Nanobody variants against a Clostridium conserved domain protein

Target, a conserved domain protein from Clostridium: MAKQFVEGNKYVFSAKKFKNQCRKDGISIKSITWYKSIDGRLVKTKDEFSGVCDGLYIDRSWCKCIENNQVRL

Starting nanobody: QVQLQESGGGLVQPGGSLRLSCAASGFTSSISVDSWVRQAPGKGLEVVSDIFALSGTTYYADSVRGRFTISRDNAKNTLYLQMNSLKPEDTAVYYCAKMSISRSSSLKFYRGPGTQVTVSS

The two are predicted to dock like this:
């Protein structure tokens, strides 16, 4: 079951989550440095599964929720 | 069905050039990153170059920067890697790869069967 973006919540790109997924896939991350420059940046939600940050489509699994606004709003 | 197929590999002398192509079909989800990855004998997969599907921003591993150029032809749904000034260290199986947006709990990392590039002095 894939996690989804929830409307009203705030999400950031997580280099840790992205690196963990690359390890699971057997990819050496030594040659990838672009994810470092966007670590911690806000992800603009596009739909339940995708967001955008810095011209990159972002998978929900690469994000962490930093603000749960459903209850407060 | 998702399919990726590389072509253009071969045997080339040091200093030579090759152009790899990758034809893609069957993708229903958005693509985050198109990549070329390589696997030298006895080693893991290394990302050689990326191109962001949305912005077209490119990235290269330090070992190939200035020698390799990634490009994409959206009309043909084809990814390319122009490889110049080839070195024996570039010898590897080269895979095209796509990181897709996942609708399931698993990451959708797709790659083709690969094409062999051999640079022999």
């Amino acid at each position: 079951m894939a996690k989804q973006f929830v409307e009203g919540n705030k999400y950031v790109f997580s280099a840790k989550k992205f690196k963990n997924q690359c390890r699971k896939d057997g990819i050496s991350i030594k040659s990838i440095t672009w994810y470092k420059s966007i670590d911690g940046r806000l992800v603009k939600t596009k739909d339940e599964f995708s967001g955008v940050c810095d011209g990159l489509y972002i998978d929900r699994s690469w994000c962490k929720c930093i603000e749960n606004n459903q209850v407060r709003l | 069905q998702v399919q990726l197929q590389e072509s253009g590999g071969g045997l080339v002398q040091p200093g030579g050039s090759l152009r790899l192509s990758c034809a893609a079909s069957g993708f229903t989800s958005s693509i985050s990153v198109d990549s070329w990855v390589r696997q030298a004998p006895g080693k893991g997969l290394e990302v050689v170059s990326d191109i962001f599907a949305l912005s077209g921003t490119t990235y290269y591993a330090d070992s190939v920067r200035g020698r390799f150029t990634i490009s994409r032809d959206n009309a043909k749904n084809t990814l390319y890697l122009q490889m110049n000034s080839l070195k024996p260290e570039d010898t590897a199986v080269y895979y095209c790869a796509k990181m897709s947006i996942s609708r399931s709990s698993s990451l959708k990392f797709y790659r083709g069967p690969g094409t062999q590039v051999t640079v022999s002095s």

All structures and binding effects described here were computed, and none was measured.

1. With S104R in CDR3, predicted affinity fell relative to the starting design, the first reference. Serine and arginine alike only grazed target Ala2, while binder Met99 lost its packing against target Trp62. In this pose, the longer side chain apparently offered nothing to offset that loss.

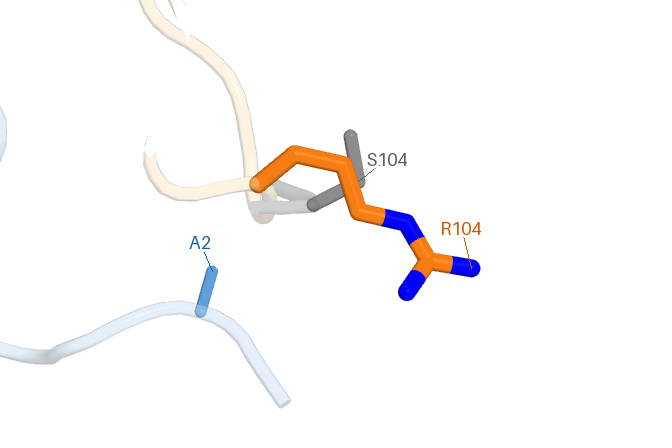
S104R near target Ala2, with the old side chain in gray, the new one in orange and the target in blue. These views use one predicted model apiece and draw its polar contacts as dashes; only those that persist from model to model count as bonds in the text.

2. The variant carrying S32T in CDR1 and S105R in CDR3 was predicted to bind more weakly. Binder Ser32 had hydrogen-bonded to the backbone of target Tyr57 and packed against Tyr57 and Trp62, whereas binder Ser105 was peripheral. The variant could not be placed reliably, leaving the responsible mutation unidentified.

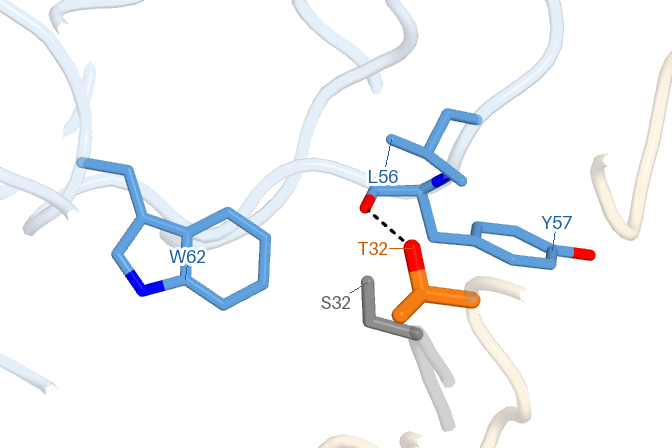
S32T beside target Leu56, Tyr57 and Trp62.

3. S32W alone made predicted binding much weaker. No dependable pose emerged, but an indole probably could not fit where the small serine had met target Tyr57 and Trp62.

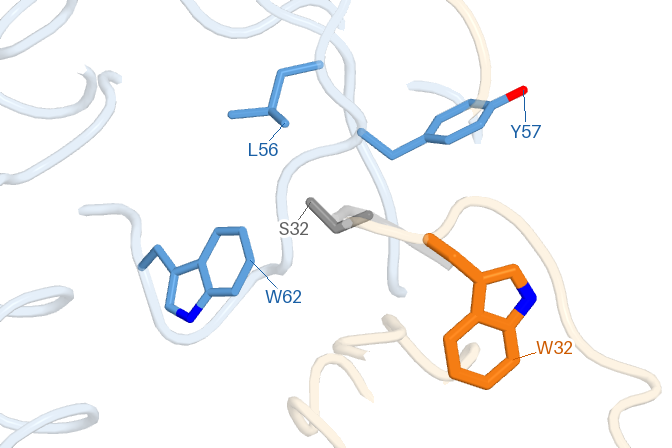
S32W laid onto the reference pose, near target Leu56, Tyr57 and Trp62.

4. Predicted affinity fell sharply with the CDR3 mutations I101F and S105T. Binder Ile101 had nestled among target Phe49, Ser50, Tyr57, Ile58 and Asp59. A rigid ring may have suited that site poorly, although the variant's placement was uncertain and the mutations were not separated.

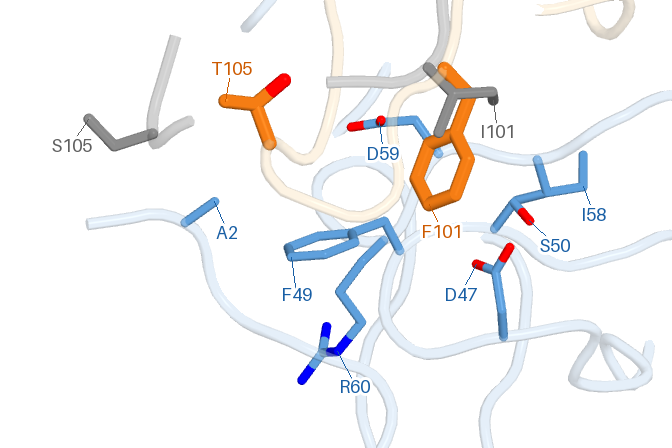
I101F and S105T on the reference pose, with target Ala2, Phe49, Ser50, Ile58 and Asp59.

5. Combining S32W, L54F, S100H and S104F gave much weaker predicted binding. Aromatic rings entered all three CDRs, and no trustworthy complex resulted. S32W had been damaging alone and could have been sufficient here.

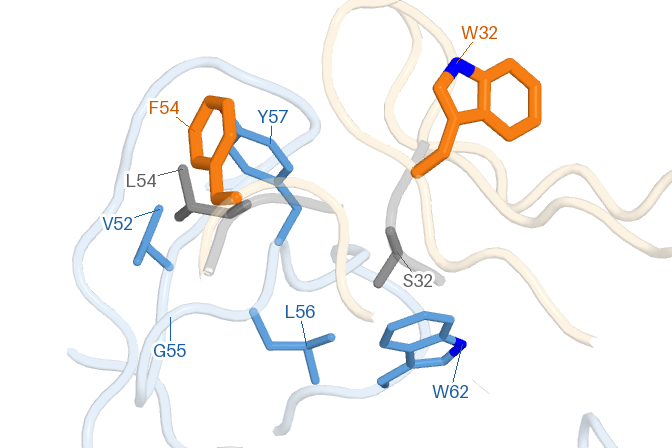
L54F and S32W on the reference pose, with target Val52, Gly55, Tyr57 and Trp62.

6. L54F by itself, in CDR2, was predicted to bind far more weakly. The leucine had rested against target Val52, Gly55 and Tyr57. Phenylalanine gave no reliable pose despite being hydrophobic too, suggesting that shape mattered at this patch.

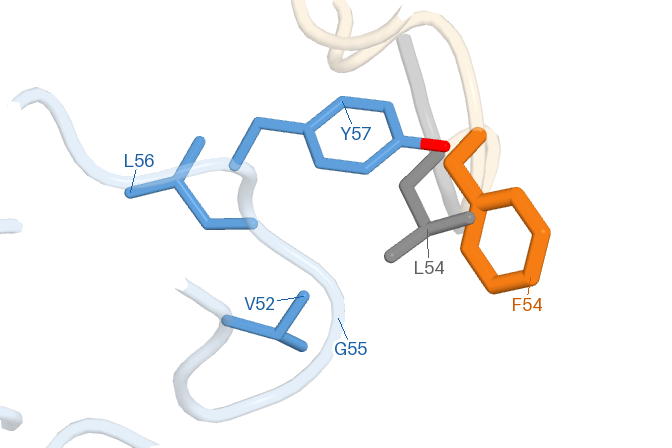
L54F laid onto the reference pose, near target Val52, Gly55 and Tyr57.

7. When L54N was paired with S102G, predicted affinity fell steeply. The new contacts could not be established. Asparagine may have given up the leucine's nonpolar packing, and glycine may have loosened CDR3 where the backbone of binder Ser102 had hydrogen-bonded to target Asp59.

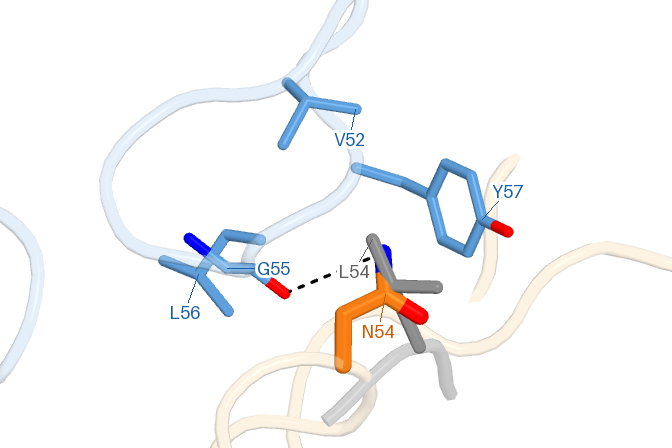
L54N beside target Val52, Gly55 and Tyr57.

8. Predicted affinity rose with I31N in CDR1 and S105T, L107M and F109Y in CDR3, and this variant became the reference. Binder Leu107 had only brushed target Asp25; in a shifted pose, the methionine packed against target Phe18, Gln21, Cys22 and Trp62, and its backbone hydrogen-bonded to Asp25. Binder Tyr109 kept the phenylalanine's contact with target Ile27, exchanged Asp25 for Ile32 and added a hydrogen bond to Ser31. Binder Asn31 took over the bond to the target Tyr57 backbone from binder Ser32, which also lost its packing, while Thr105 made no lasting contact. No single mutation could be credited.

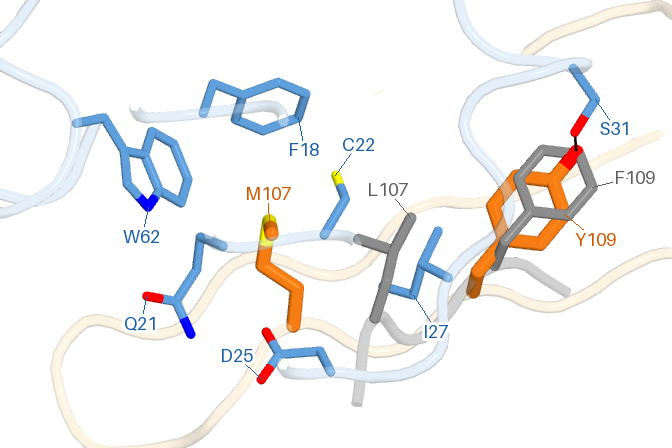
L107M and F109Y, with the old binder laid onto the new pose, near target Phe18, Cys22, Asp25, Ile27 and Ser31.

9. S32G, S55G, I101L and Y109Q together weakened predicted binding. Binder Leu101 reached further, adding target Phe18 and Trp34, and binder Gly55 formed a backbone hydrogen bond with target Gly55. However, binder Gln109 lost target Ile32 and Ser31, bonding to the Ser28 backbone instead, and binder Met99 left target Ile27. Losing the ring or adding flexible glycines may have outweighed the gains.

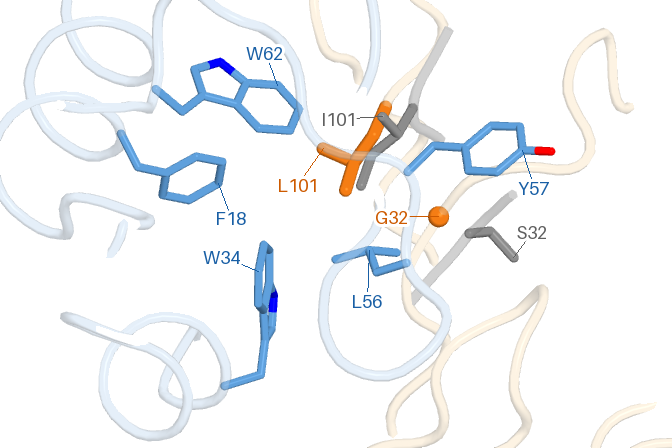
I101L and S32G among target Phe18, Trp34, Leu56 and Trp62.

10. The N31D and I101V variant was predicted to bind much more weakly. Its pose was unresolved. Aspartate lacks the amide donor that binder Asn31 probably offered to the target Tyr57 backbone, and valine shortened a side chain that had reached target Leu56 and Trp62.

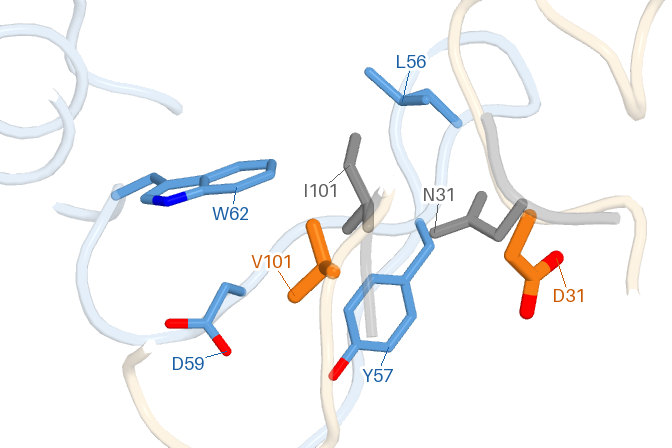
I101V and N31D near target Leu56, Tyr57 and Trp62.

11. With T57H in CDR2 and R103G in CDR3, predicted affinity fell a long way. The histidine hydrogen-bonded to target Asp54, which the threonine had scarcely reached. Glycine removed the salt bridge to target Asp47, and binder Met107 gained target Ile27 but lost its backbone bond to Asp25. A more flexible CDR3 was one possible cause.

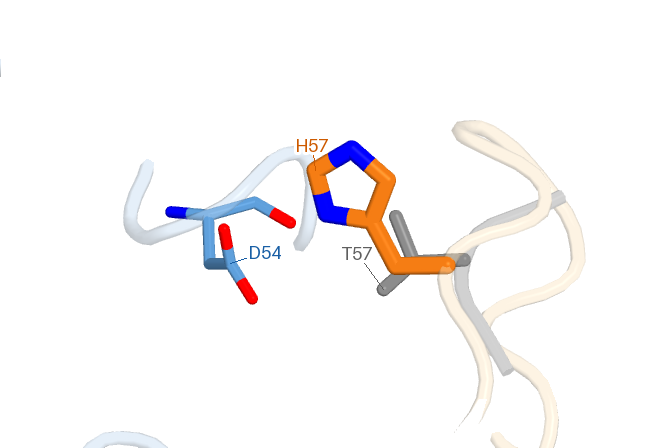
T57H beside target Asp54.

12. Predicted binding was far weaker for V33I, Y59H, R103N and K108I. Binder Val33 had packed against target Trp34 and Leu56, and binder Tyr59 had met target Ser37 and hydrogen-bonded to Asp54. Either fit might have been disturbed, but without a credible pose the cause remained open.

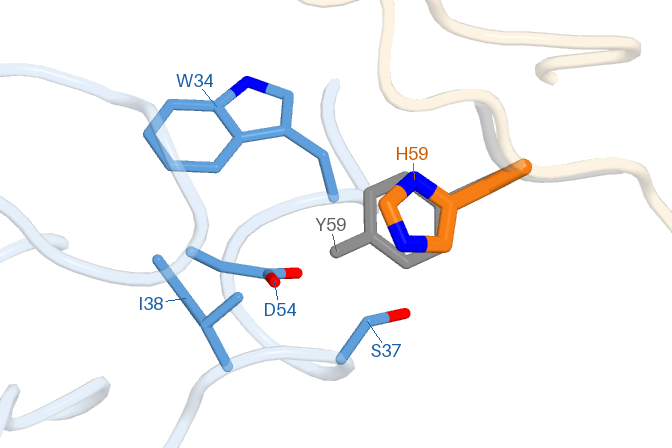
Y59H on the reference pose, with target Trp34, Ser37, Ile38 and Asp54.

13. The CDR3 mutations M99L, I101F, R103S and S106P left predicted affinity about level, and the reference was kept. Binder Leu99 retained target Trp34 but lost Phe18, Ile27 and Ile32; the salt bridge to target Asp47 and the hydrogen bond to Ser31 also disappeared. Binder Phe101 added target Trp34 to Leu56 and Trp62, perhaps compensating in surroundings different from those of variant 4.

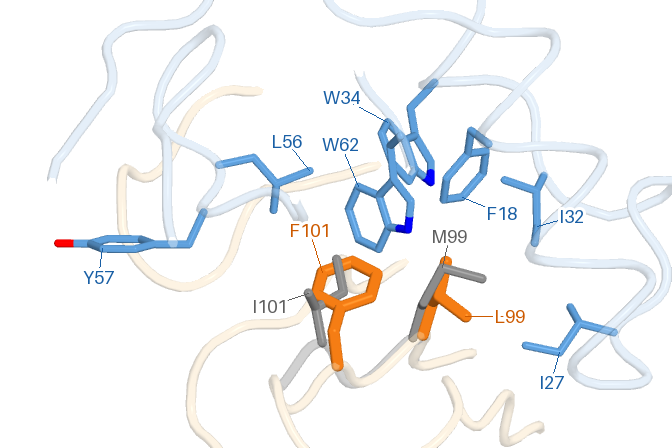
M99L and I101F among target Phe18, Ile27, Ile32, Trp34, Leu56 and Trp62.

14. D50L and T57L, both in CDR2, lowered predicted affinity greatly. Binder Asp50 had lain against target Trp34, and binder Thr57 near target Asp54. The variant had no convincing placement, so a preference for small polar residues here was only an inference.

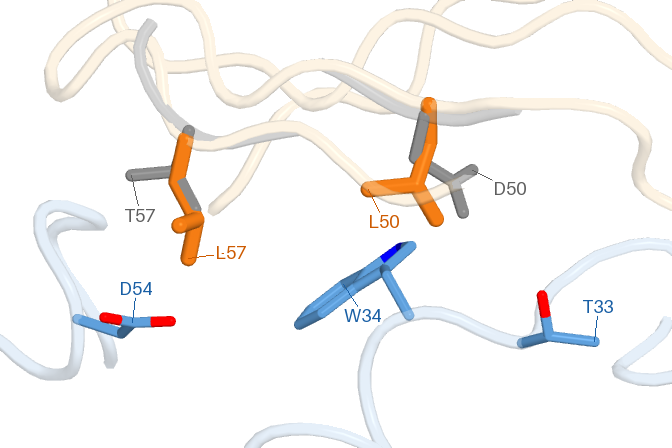
D50L and T57L on the reference pose, with target Thr33, Trp34 and Asp54.

15. The variant with S106P and M107L was predicted to bind more tightly and became the reference. The restored leucine kept all of the methionine's contacts and added packing against target Asp25, although binder Met99 lost target Ile32. Proline touched target Asp25 as serine had. It may have stiffened CDR3, or the branched leucine may have fitted the target helix better.

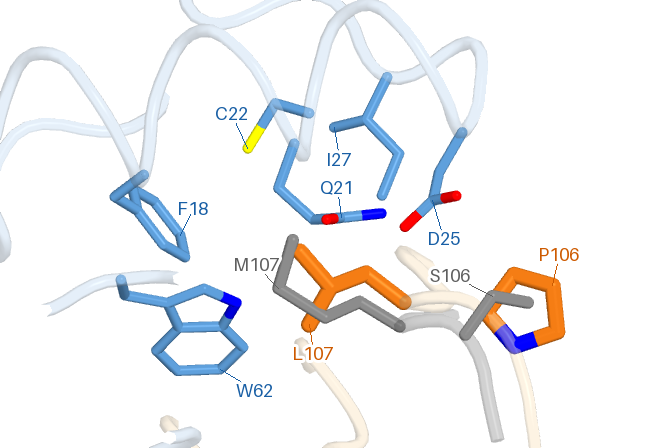
M107L and S106P near target Phe18, Gln21, Cys22, Asp25 and Trp62.

16. R103T left predicted binding essentially unchanged and was not carried forward. Threonine gave up the salt bridge to target Asp47, kept contact with Phe49 and added Ser50. The charge pair therefore seemed dispensable, or replaceable by modest packing.

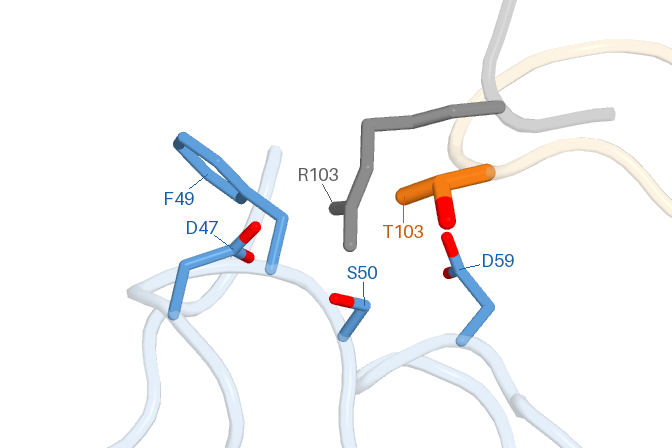
R103T beside target Asp47, Phe49 and Ser50.

17. With S104R, predicted affinity rose, and the variant became the reference. Serine had made no persistent contact, whereas arginine lay against target Phe49; binder Pro106 meanwhile lost target Asp25. Arginine's long chain and flat, charged end suit aromatic surfaces. The same mutation had been unfavorable in variant 1, so the intervening changes had probably brought this ring within reach.

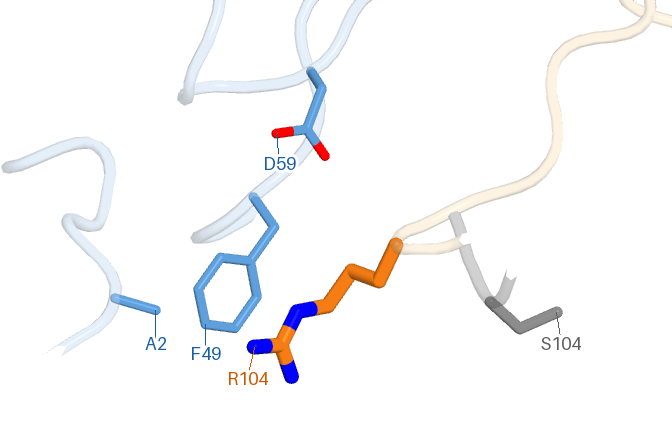
S104R, with the old binder laid onto the new pose, near target Ala2, Phe49 and Asp59.

18. D50Y made predicted binding much weaker. Tyrosine preserved the contact with target Trp34 and hydrogen-bonded to Ser37, but binder Tyr59 lost both target Ser37 and Asp54. The new ring apparently displaced a useful neighbor, a cost that added packing between binder Met99 and target Trp34 did not repay.

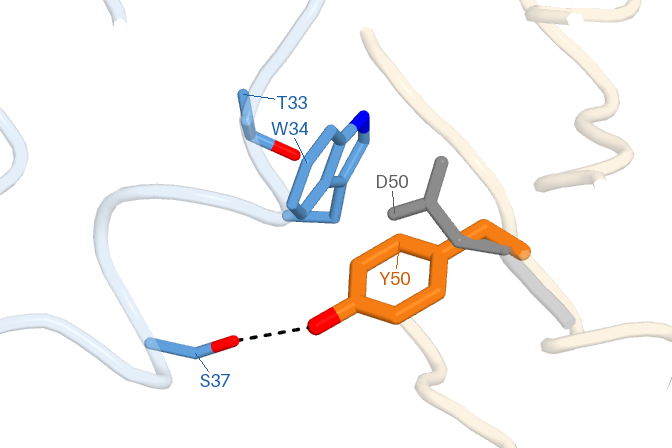
D50Y beside target Thr33, Trp34 and Ser37.

19. Predicted affinity fell heavily with F52W, M99G, I101V and Y109R. Binder Phe52 had packed against target Trp34, Ile38, Asp54 and Leu56, and the three CDR3 residues had covered target Phe18, Ile27, Ile32, Leu56 and Trp62. No reliable pose remained, plausibly because so much hydrophobic packing was altered at once.

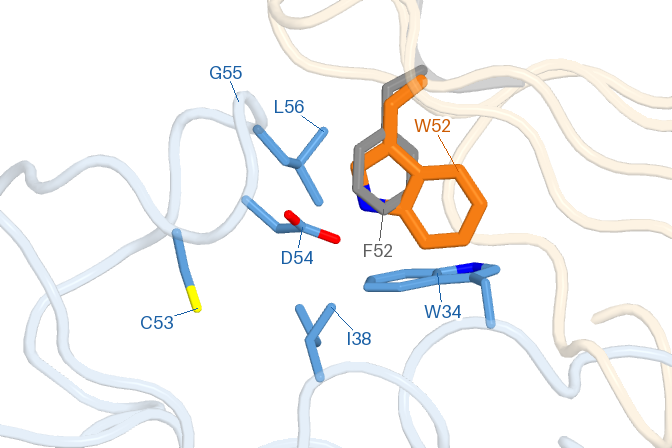
F52W on the reference pose, with target Trp34, Ile38, Asp54 and Leu56.

Variant 17 was the best overall and was predicted to bind far more tightly than the starting design. It carried I31N, S104R, S105T, S106P and F109Y.

Final nanobody: QVQLQESGGGLVQPGGSLRLSCAASGFTSSNSVDSWVRQAPGKGLEVVSDIFALSGTTYYADSVRGRFTISRDNAKNTLYLQMNSLKPEDTAVYYCAKMSISRRTPLKYYRGPGTQVTVSS

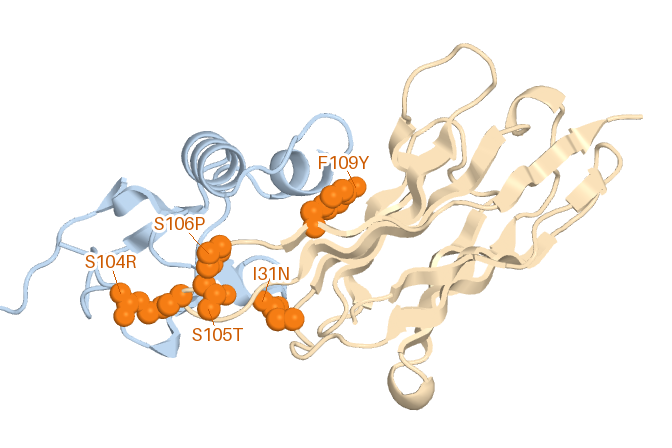
The final complex, with the target in pale blue, the binder in pale orange and side chains that differ from the start as orange spheres.

The predictions favored a binder that covered the target's hydrophobic residues with closely fitted side chains. In CDR3, these were Leu107 against the target's Phe18 to Asp25 helix, Met99 against target Phe18 and Ile27, and Ile101 against target Leu56 and Trp62. Binder Val33 and Phe52 covered target Trp34 and Leu56, binder Leu54 met target Tyr57, and framework Val47 lay along target Ser31 to Thr33.

Around that core, the favored design combined packing with hydrogen bonds: binder Asn31 to the target Tyr57 backbone, binder Tyr59 to target Asp54, and binder Tyr109 to target Ser31. Binder Arg104 helped when it could reach target Phe49, while position 103 tolerated threonine. Support for binder Asn31, Pro106, Leu107 and Tyr109 came only from combined mutations.

The predictions argued most directly against bulky aromatic replacements at binder positions 32, 50 and 54. Less directly, they disfavored glycine in CDR3, aspartate at position 31 and loss of the ring at position 109.